The surface of the small ribosomal subunit protein bS16 covered by this binder was a mixed one, made up of parts of two helices, two stretches of strand and nearby loops. The protein belongs to the small subunit of the bacterial ribosome. The binder was an antibody Fv, a heavy-chain variable domain (H:) paired with a light-chain one (L:), and residues were numbered sequentially along each chain. Everything said here about structure and binding was computed, not measured.

Target, bS16: MVTIRLARGGAKKRPFYQVVVTDSRNARDGRFIERVGFFNPIATGQAEALRLDLDRIEHWLGLGATVSDRVSSLIKDAKKAA

Starting binder: VH: QVQLVQSGAEVKKPGSSVKVSCKASGGAVNKFAVSWVRQAPGQGLEWMGWIFTRIDMTNYAQKFQGRVIITADESSNTAYMELNSLKSEDTAVYYCAKHPNGSDDGSELRPNAPFDIWGQGTMVTVSS VL: DIVLTQTPLSLPVSLGDQASISCRSSQSLVLIDGDNMLHWYLQKPGQSPKLLIYKASNRFSGVPDRFSGSGSGTDFTLKISRVEAEDLGVYFCSQTVTKSSFTFGAGTKLELK

This is the structural model for those sequences.
Amino acid sequence: MVTIRLARGGAKKRPFYQVVVTDSRNARDGRFIERVGFFNPIATGQAEALRLDLDRIEHWLGLGATVSDRVSSLIKDAKKAA
Amino acid sequence: QVQLVQSGAEVKKPGSSVKVSCKASGGAVNKFAVSWVRQAPGQGLEWMGWIFTRIDMTNYAQKFQGRVIITADESSNTAYMELNSLKSEDTAVYYCAKHPNGSDDGSELRPNAPFDIWGQGTMVTVSS
Amino acid sequence: DIVLTQTPLSLPVSLGDQASISCRSSQSLVLIDGDNMLHWYLQKPGQSPKLLIYKASNRFSGVPDRFSGSGSGTDFTLKISRVEAEDLGVYFCSQTVTKSSFTFGAGTKLELK
Repeated sequence: MVTIRLARGGAKKRPFYQVVVTDSRNARDGRFIERVGFFNPIATGQAEALRLDLDRIEHWLGLGATVSDRVSSLIKDAKKAA
Repeated sequence: QVQLVQSGAEVKKPGSSVKVSCKASGGAVNKFAVSWVRQAPGQGLEWMGWIFTRIDMTNYAQKFQGRVIITADESSNTAYMELNSLKSEDTAVYYCAKHPNGSDDGSELRPNAPFDIWGQGTMVTVSS
Repeated sequence: DIVLTQTPLSLPVSLGDQASISCRSSQSLVLIDGDNMLHWYLQKPGQSPKLLIYKASNRFSGVPDRFSGSGSGTDFTLKISRVEAEDLGVYFCSQTVTKSSFTFGAGTKLELK
């Protein structure tokens, strides 16, 4: 299954998420097909909290990818801020 | 269990517009995608477009691009299909239909899905 | 657009017969994850279509096991092992491969001889 989901990075008390396209058949390798954005839940000041490449996300949805509920919420947030 | 209930039959003149409603119950309209499909009398099924309300995305069949507007209102739990510039060839029963999500528990969205729950249909007749 | 060709267009049967309906696609219906996005619906007179089989071979909830789907790529088959009166109506295949061009077959009317 090809899915657009969050991949946690950052440090123990400083989480940072990449928004990635993954294939669950190979997800155990830590591989992903494409990075399509990021989410920084602890962004402050002028730091950018959320960036999504909506054109690439739409491309993958059109090929039959799924989108996790967490990423769906972020997509809606990104569109609302635009 | 999700149910979809559509607005009543309509008679329209050529050149006018129609807006058909599709009210969901037993589930939130922002938790699944909704397609619109029509069927002219004695004819097959024709897909018109879908909306994923949760991600505020729509997609229209090329035939209807520029004439159809598909929307949803989360507060009333209702999806809508508006078809403009009506012609006699638009006389049909219009259905809304739910897409299941990409997982069994409904936690993932997938536009490329079957239509598991259908509304009862709305007859739209276009005549002068 | 992906064209789905159903055969036959009309299938007269007696109750208890086995029935077989074919759906052939102009293009492969395999998505990037390997799923065959070909689905079967039954529309009884005066009713909305109802989902029977999804992703070529999976029975939808509540569908009797006398219904089975098979096939992959471009050629698909729906079988009914013992036709009952409630099975009469029009059967449609459908594909959901491209996001902007979902299509249906023309339908197969299953009717009594």

In the starting model, the second heavy-chain loop (CDR-H2) lay along the helix that begins at target Asp69. H:Arg54 formed a salt bridge with Asp69, H:Ile55 rested against Ser72 and Ile75, and the backbones of H:Ile55 and H:Asp56 hydrogen-bonded to Lys79. H:Met57 touched target Leu61, and the framework residue H:Glu74 paired with Lys76. In CDR-H3, the backbones of H:Ser107 and H:Leu109 bonded to those of target Asp69 and Val67. Between them, H:Glu108 hydrogen-bonded to Thr66, while H:Arg110 reached the backbone of Gly64 and H:Pro111 covered Leu61. On the light chain, CDR-L1 placed L:Ile32 among target Val2, Trp60 and Leu63 and L:Asp33 against Met1, and L:Lys99 in CDR-L3 formed a salt bridge with Glu58. This design was the first running best.

Binding to the target was first assessed for the L:Asp33Asn mutant, which was predicted to bind far less strongly than the running best. L:Asp33 sat in CDR-L1 against target Met1; with asparagine there, the model no longer settled on a reliable interface. The two side chains are nearly equal in size, so the lost negative charge was the likelier cause. The aspartate was kept.

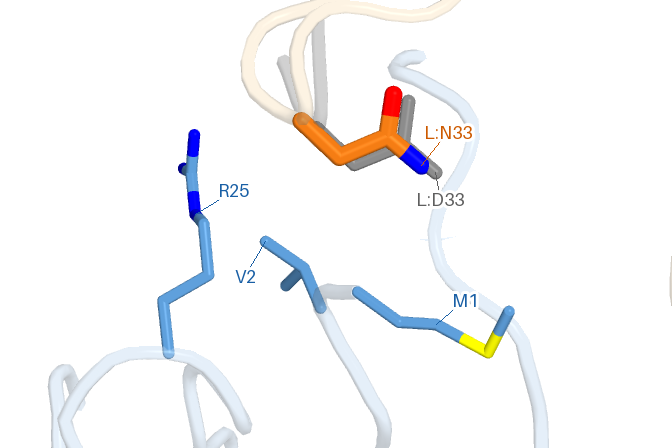
Close-up of L:Asp33Asn laid onto the earlier design's pose, near target Met1, Val2 and Arg25, with the old side chain in gray, the new one in orange and the target's residues in blue. These views use one predicted model apiece and draw its polar contacts as dashes; the text follows the consensus of the predictions, so the two can differ.

Bearing the H:Arg54Tyr, H:Met57Gly, H:Ser107Ile and L:Ile32Leu substitutions, the binder was predicted to bind the target far less strongly. Tyrosine could not supply the positive charge that H:Arg54 had offered to target Asp69, and glycine had no side chain with which to cover Leu61. Either loss could have contributed, but the mutations came together and no interface could be modelled with confidence, so none was singled out. The running best stood.

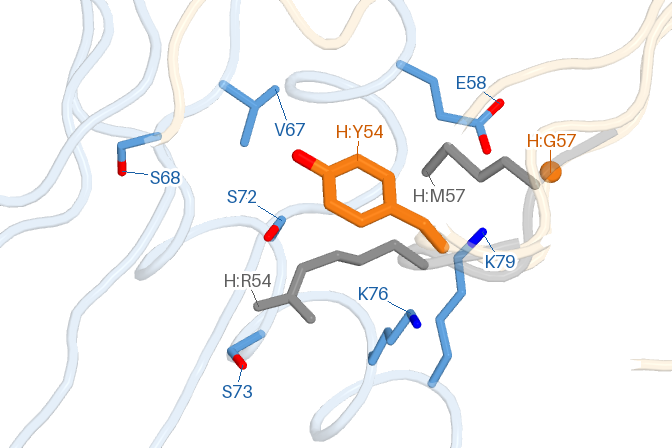
Close-up of H:Arg54Tyr and H:Met57Gly, with target residues including Glu58, Ser72 and Lys76.

As a variant of the running best, the mutant carrying H:Ile55Phe, H:Asn112Leu and L:Asp33Gln was expected to be a far weaker binder of the target. H:Ile55 had nestled against target Ser72 and Ile75, H:Asn112 against Gly64, and L:Asp33 against Met1; none of these contacts could be placed reliably afterwards. Glutamine, like asparagine before it, removed the charge at L:33, which may have been part of the problem. The shares of the two heavy-chain mutations remained unknown, and none of the three was retained.

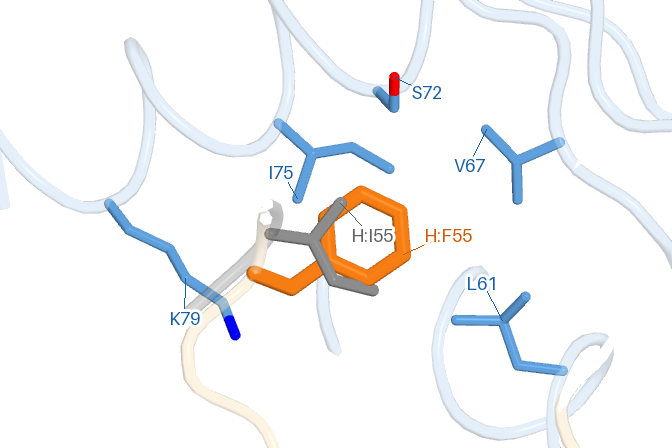
Close-up of H:Ile55Phe, with target residues including Leu61, Ser72, Ile75 and Lys79.

The L:Asp33Ser mutant was assessed next for binding to the target, and it was predicted to bind far less strongly than the running best. Serine is both smaller than aspartate and uncharged, and the contact with target Met1 was again lost along with any dependable pose. As with asparagine in the same design, the missing charge was a plausible reason, though the model showed no contact that proved it. Aspartate stayed in place.

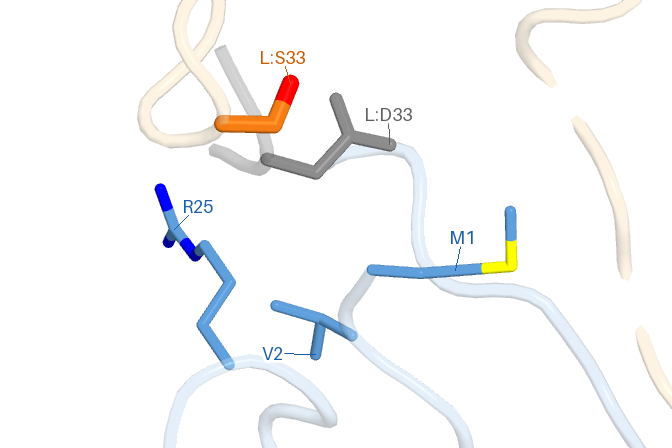
Close-up of L:Asp33Ser laid onto the earlier design's pose, near target Met1, Val2 and Arg25.

Bearing the H:Pro111Ile substitution, the binder was predicted to bind the target more strongly. This CDR-H3 residue touched target Leu61 both before and after the mutation. Isoleucine offered a larger aliphatic surface to the leucine, which probably helped. Elsewhere, H:Lys31 gained a salt bridge with target Asp69, whereas L:Leu31 lost its contact with Gly64 and L:Lys99 its salt bridge with Glu58. Since this was a single mutation, the predicted gain belonged to it, and H:Ile111 was carried forward in the new running best.

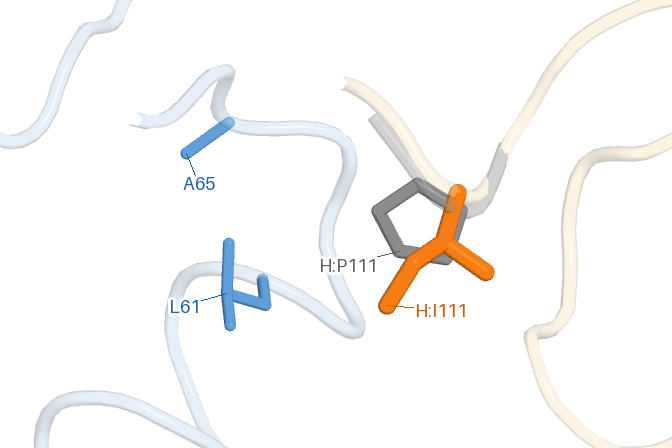
Close-up of H:Pro111Ile, with target Leu61 and Ala65.

As a variant of this new running best, the L:Asp33Asn mutant was expected to be a far weaker binder of the target. L:Asp33 now touched target Met1 and also hydrogen-bonded through its backbone to Arg25. With asparagine, neither interaction could be modelled with confidence. The result repeated that of the same mutation in the starting design, and loss of the negative charge remained the simplest inference. The running best was unchanged.

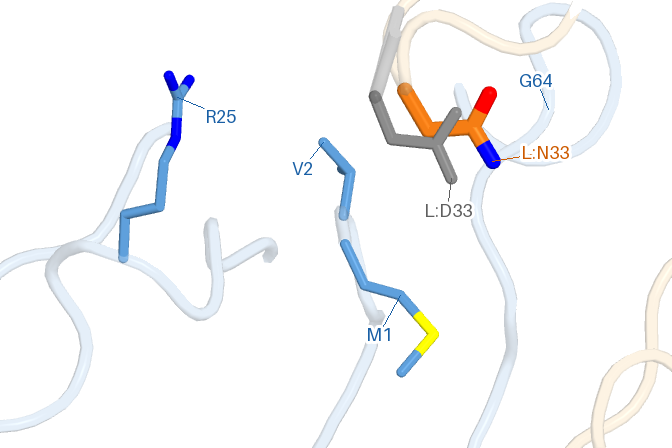
Close-up of L:Asp33Asn in the design carrying H:Ile111, with target Met1, Val2, Arg25 and Gly64.

Binding to the target was then assessed for the mutant combining H:Arg54Lys, H:Leu109Tyr and L:Asp33Asn, which was predicted to bind far less strongly than the running best. H:Arg54 had held target Asp69 by a salt bridge and a hydrogen bond to its backbone, and the backbone of H:Leu109 had paired with that of Val67. No trustworthy interface remained in the mutant. L:Asp33Asn had been harmful alone in this same background and could have been enough to explain the loss, leaving the two heavy-chain mutations unjudged. All three were set aside.

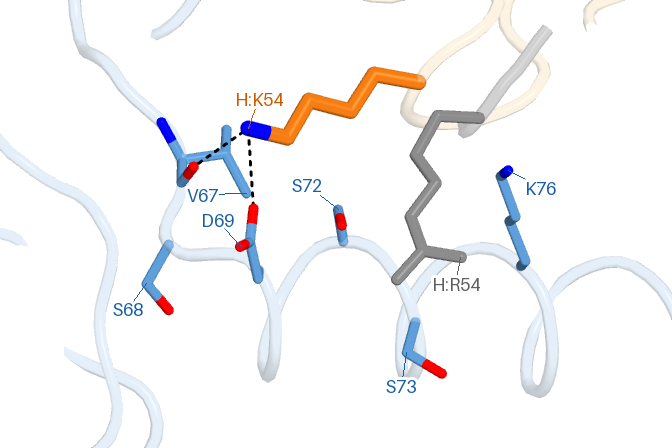
Close-up of H:Arg54Lys, with target residues including Val67, Asp69, Ser72 and Lys76.

Bearing the H:Arg54Asn, H:Arg110Thr, L:Gly34Asp and L:Lys99Ser substitutions, the binder was predicted to bind the target far less strongly. Three positive charges were removed and one negative charge was added. H:Arg54 had been paired with target Asp69, so an uncharged asparagine there would be expected to weaken that attraction. H:Arg110 had bonded to the backbone of Gly64, and L:Lys99 had rested on Gly62. With no reliable pose and four mutations at once, their effects could not be separated, and the running best was kept.

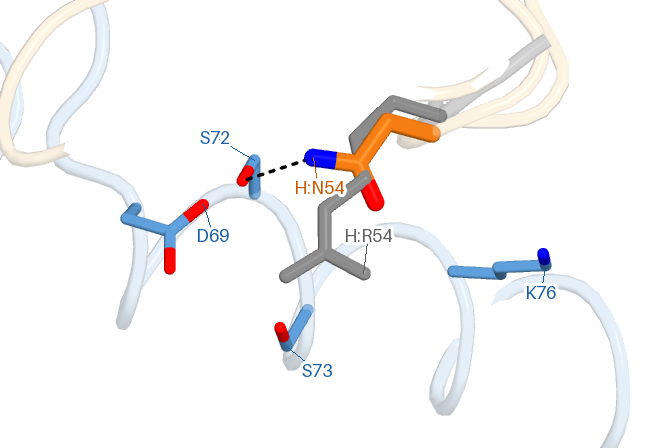
Close-up of H:Arg54Asn, with target Asp69, Ser72, Ser73 and Lys76.

As a variant of the running best, the mutant with H:Arg54Lys, L:Leu31Phe, L:Asp33Trp and L:Gly34Tyr was expected to be a far weaker binder of the target. The three light-chain mutations put bulky aromatic rings side by side in CDR-L1, where L:Asp33 had touched target Met1 and L:Gly34 had only grazed Arg25. Crowding in that loop was a reasonable suspicion, but the interface was not modelled reliably enough to confirm it. None of the mutations was adopted.

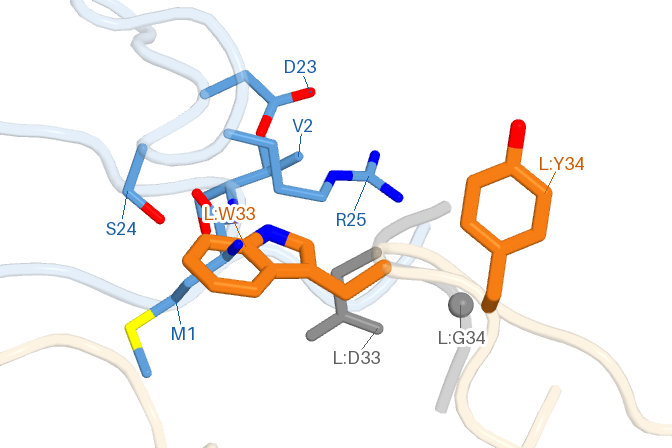
Close-up of L:Asp33Trp and L:Gly34Tyr laid onto the earlier design's pose, with target residues including Met1, Val2 and Arg25.

The mutant combining H:Arg54Lys, H:Pro100Met and L:Asp33Asn was also assessed for binding to the target, and it was predicted to bind less strongly than the running best. Here the interface could be modelled. H:Lys54 preserved the salt bridge with target Asp69, as its like charge would suggest, and added a hydrogen bond to Ser73. H:100 made no lasting contact with either residue. L:Asn33, however, only brushed Met1 and Val2, and the backbone bond to Arg25 was gone. That weaker light-chain contact may have outweighed a new one between H:Phe52 and Val67. The running best remained as it was.

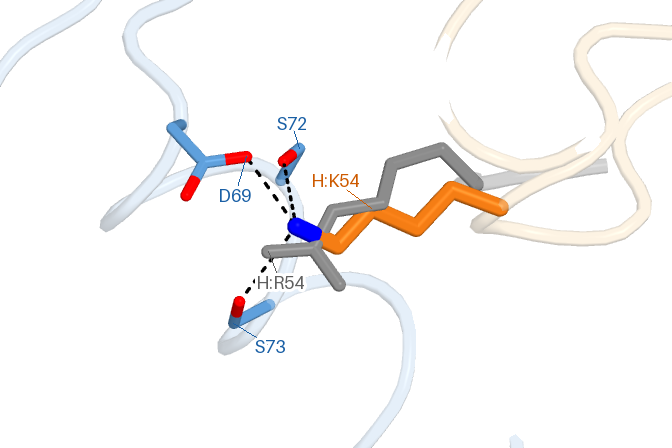
Close-up of H:Arg54Lys, with target Asp69, Ser72 and Ser73.

Bearing the H:Thr53Ser, H:Leu109Tyr, H:Arg110Thr and L:Asp33Asn substitutions, the binder was predicted to bind the target more strongly. H:Tyr109 kept the backbone pairing with target Val67, and its larger, polar aromatic side chain also covered Val67, Asp69 and Ser72 and hydrogen-bonded to Asp69. This was the clearest likely source of the gain. H:Ser53 kept its predecessor's backbone bond to Lys76, while H:Thr110 lost the arginine's bond to Gly64. L:Asn33 touched Met1 and bonded to the backbones of Val2 and Gly64, so it was tolerated in this company. Credit could not be divided, and all four mutations were carried forward.

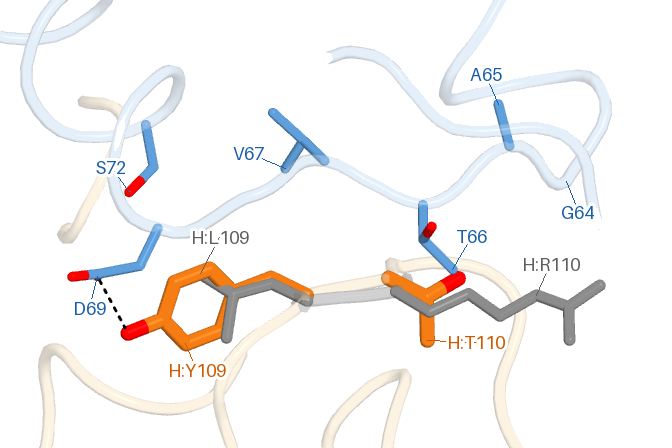
Close-up of H:Leu109Tyr and H:Arg110Thr, with target residues including Gly64, Thr66, Val67 and Asp69.

As a variant of the updated running best, the mutant with H:Arg54Lys, H:Pro100Met and H:Ala113Gly was expected to be a stronger binder of the target. H:Lys54 retained the salt bridge with Asp69 and stayed against Ser72, though the arginine's hydrogen bond to Ser72 was lost. Preserving the positive charge probably made this exchange acceptable. Neither H:100 nor H:113 made steady contact with the target before or after mutation, so the contacts did not explain why the prediction improved. The three mutations joined the running best together.

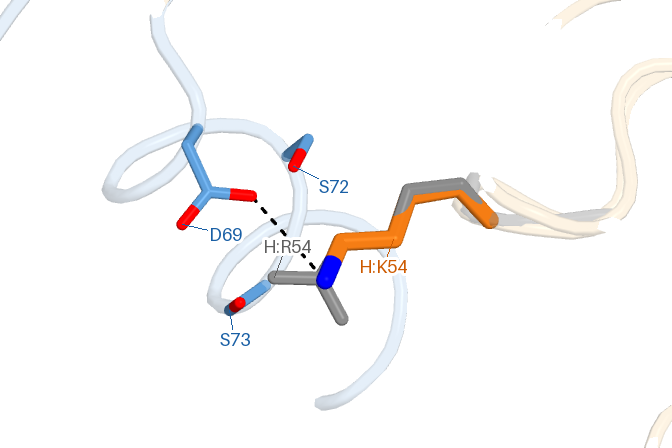
Close-up of H:Arg54Lys in the design carrying H:Tyr109, with target Asp69, Ser72 and Ser73.

Binding to the target was next assessed for the mutant combining H:Ser53Val, H:Gly106Ser, H:Tyr109Arg and L:Leu31Phe, which was predicted to bind far less strongly than the running best. H:Tyr109 had spread over target Val67, Asp69 and Ser72, and replacing it removed that aromatic surface. Arginine's charge might have been expected to suit Asp69, yet no dependable interface emerged. With four mutations present, the cause stayed open, and all were dropped.

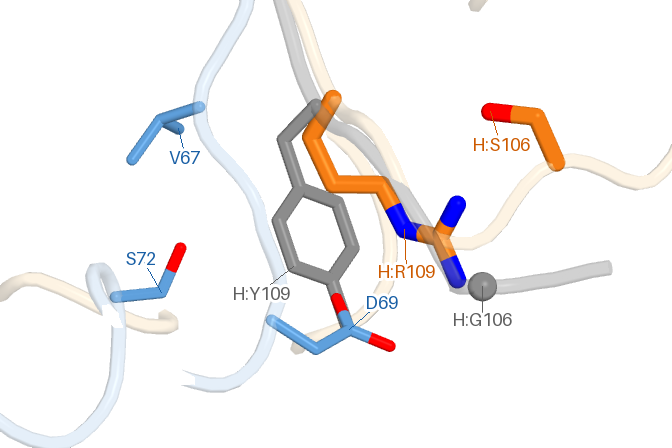
Close-up of H:Tyr109Arg and H:Gly106Ser, with target Val67, Asp69 and Ser72.

Bearing the H:Gly106Asn substitution, the binder was predicted to bind the target with essentially unchanged strength. Both residues came only marginally near target Asp69 from CDR-H3, so a modest change in side chain had little to act on. The backbone bond between L:Ile32 and Arg25 disappeared from the model, without a visible cost. Glycine was retained because the mutation offered no clear advantage.

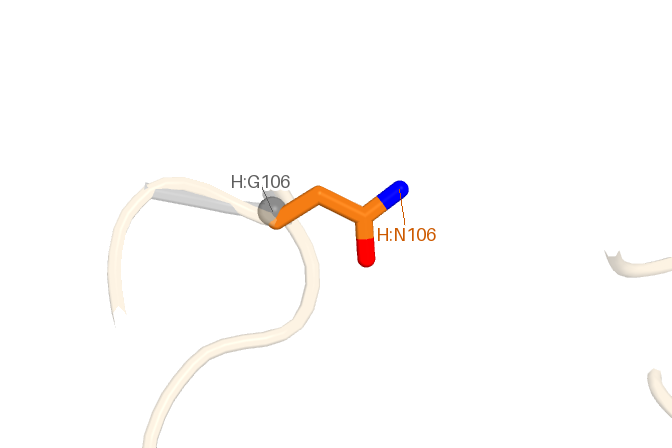
Close-up of H:Gly106Asn, with no target residue close enough to be drawn.

As a variant of the running best, the mutant with H:Lys31Gln, H:Tyr109Asp and L:Val97Gly was expected to be a far weaker binder of the target. H:Gln31 lost the lysine's salt bridge with target Asp69, and H:Asp109 brought a second negative charge close to that same residue. Repulsion in place of attraction was the likely reason, although the backbone pairing of H:109 with Val67 survived. L:97 only skimmed Gly62 in either form. The mutations were not separated, and the running best was left intact.

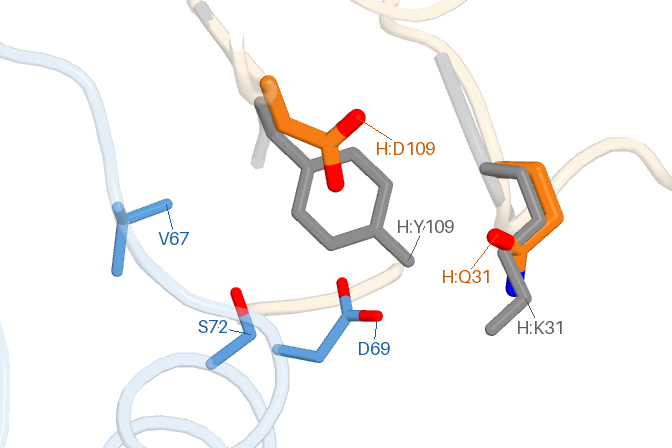
Close-up of H:Tyr109Asp and H:Lys31Gln, with target Val67, Asp69 and Ser72.

The overall best design was therefore the one that had gained H:Lys54, H:Met100 and H:Gly113 in addition to the earlier H:Ser53, H:Tyr109, H:Thr110, H:Ile111 and L:Asn33. It was predicted to bind far more strongly than the starting design.

Final binder: VH: QVQLVQSGAEVKKPGSSVKVSCKASGGAVNKFAVSWVRQAPGQGLEWMGWIFSKIDMTNYAQKFQGRVIITADESSNTAYMELNSLKSEDTAVYYCAKHMNGSDDGSEYTINGPFDIWGQGTMVTVSS VL: DIVLTQTPLSLPVSLGDQASISCRSSQSLVLINGDNMLHWYLQKPGQSPKLLIYKASNRFSGVPDRFSGSGSGTDFTLKISRVEAEDLGVYFCSQTVTKSSFTFGAGTKLELK

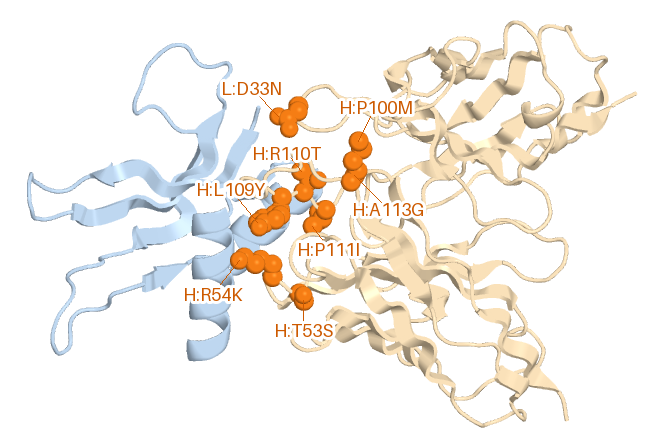
The whole final complex, with the target in pale blue, the binder in pale orange and the side chains that differ from the start shown as orange spheres.

Taken together, the predictions favored a binder that met target Asp69 with positive charge. H:Lys31 and a lysine or arginine at H:54 filled that role, and the designs that put tyrosine or asparagine at H:54 fared badly, though always with other mutations present. At H:109, tyrosine was favored for covering Val67, Asp69 and Ser72; aspartate and arginine appeared only in failing combinations, and the case against aspartate, a like charge beside Asp69, was the easier to explain. H:111 called for an aliphatic side chain against Leu61, with isoleucine preferred to proline in a direct comparison. H:Ile55 and L:Ile32 supplied further nonpolar contacts, while H:Glu74 offered the negative charge suited to Lys76.

L:33 needed the most care. Asparagine or serine alone was predicted to be costly in the early designs, yet asparagine was accepted alongside H:Ser53, H:Tyr109 and H:Thr110, so its value depended on its surroundings. Bulky aromatic residues in CDR-L1 were best avoided on present evidence, although they were never tried singly. H:106 mattered little when glycine became asparagine, and the benefit of the changes at H:100 and H:113, which lay away from the target, remained unexplained.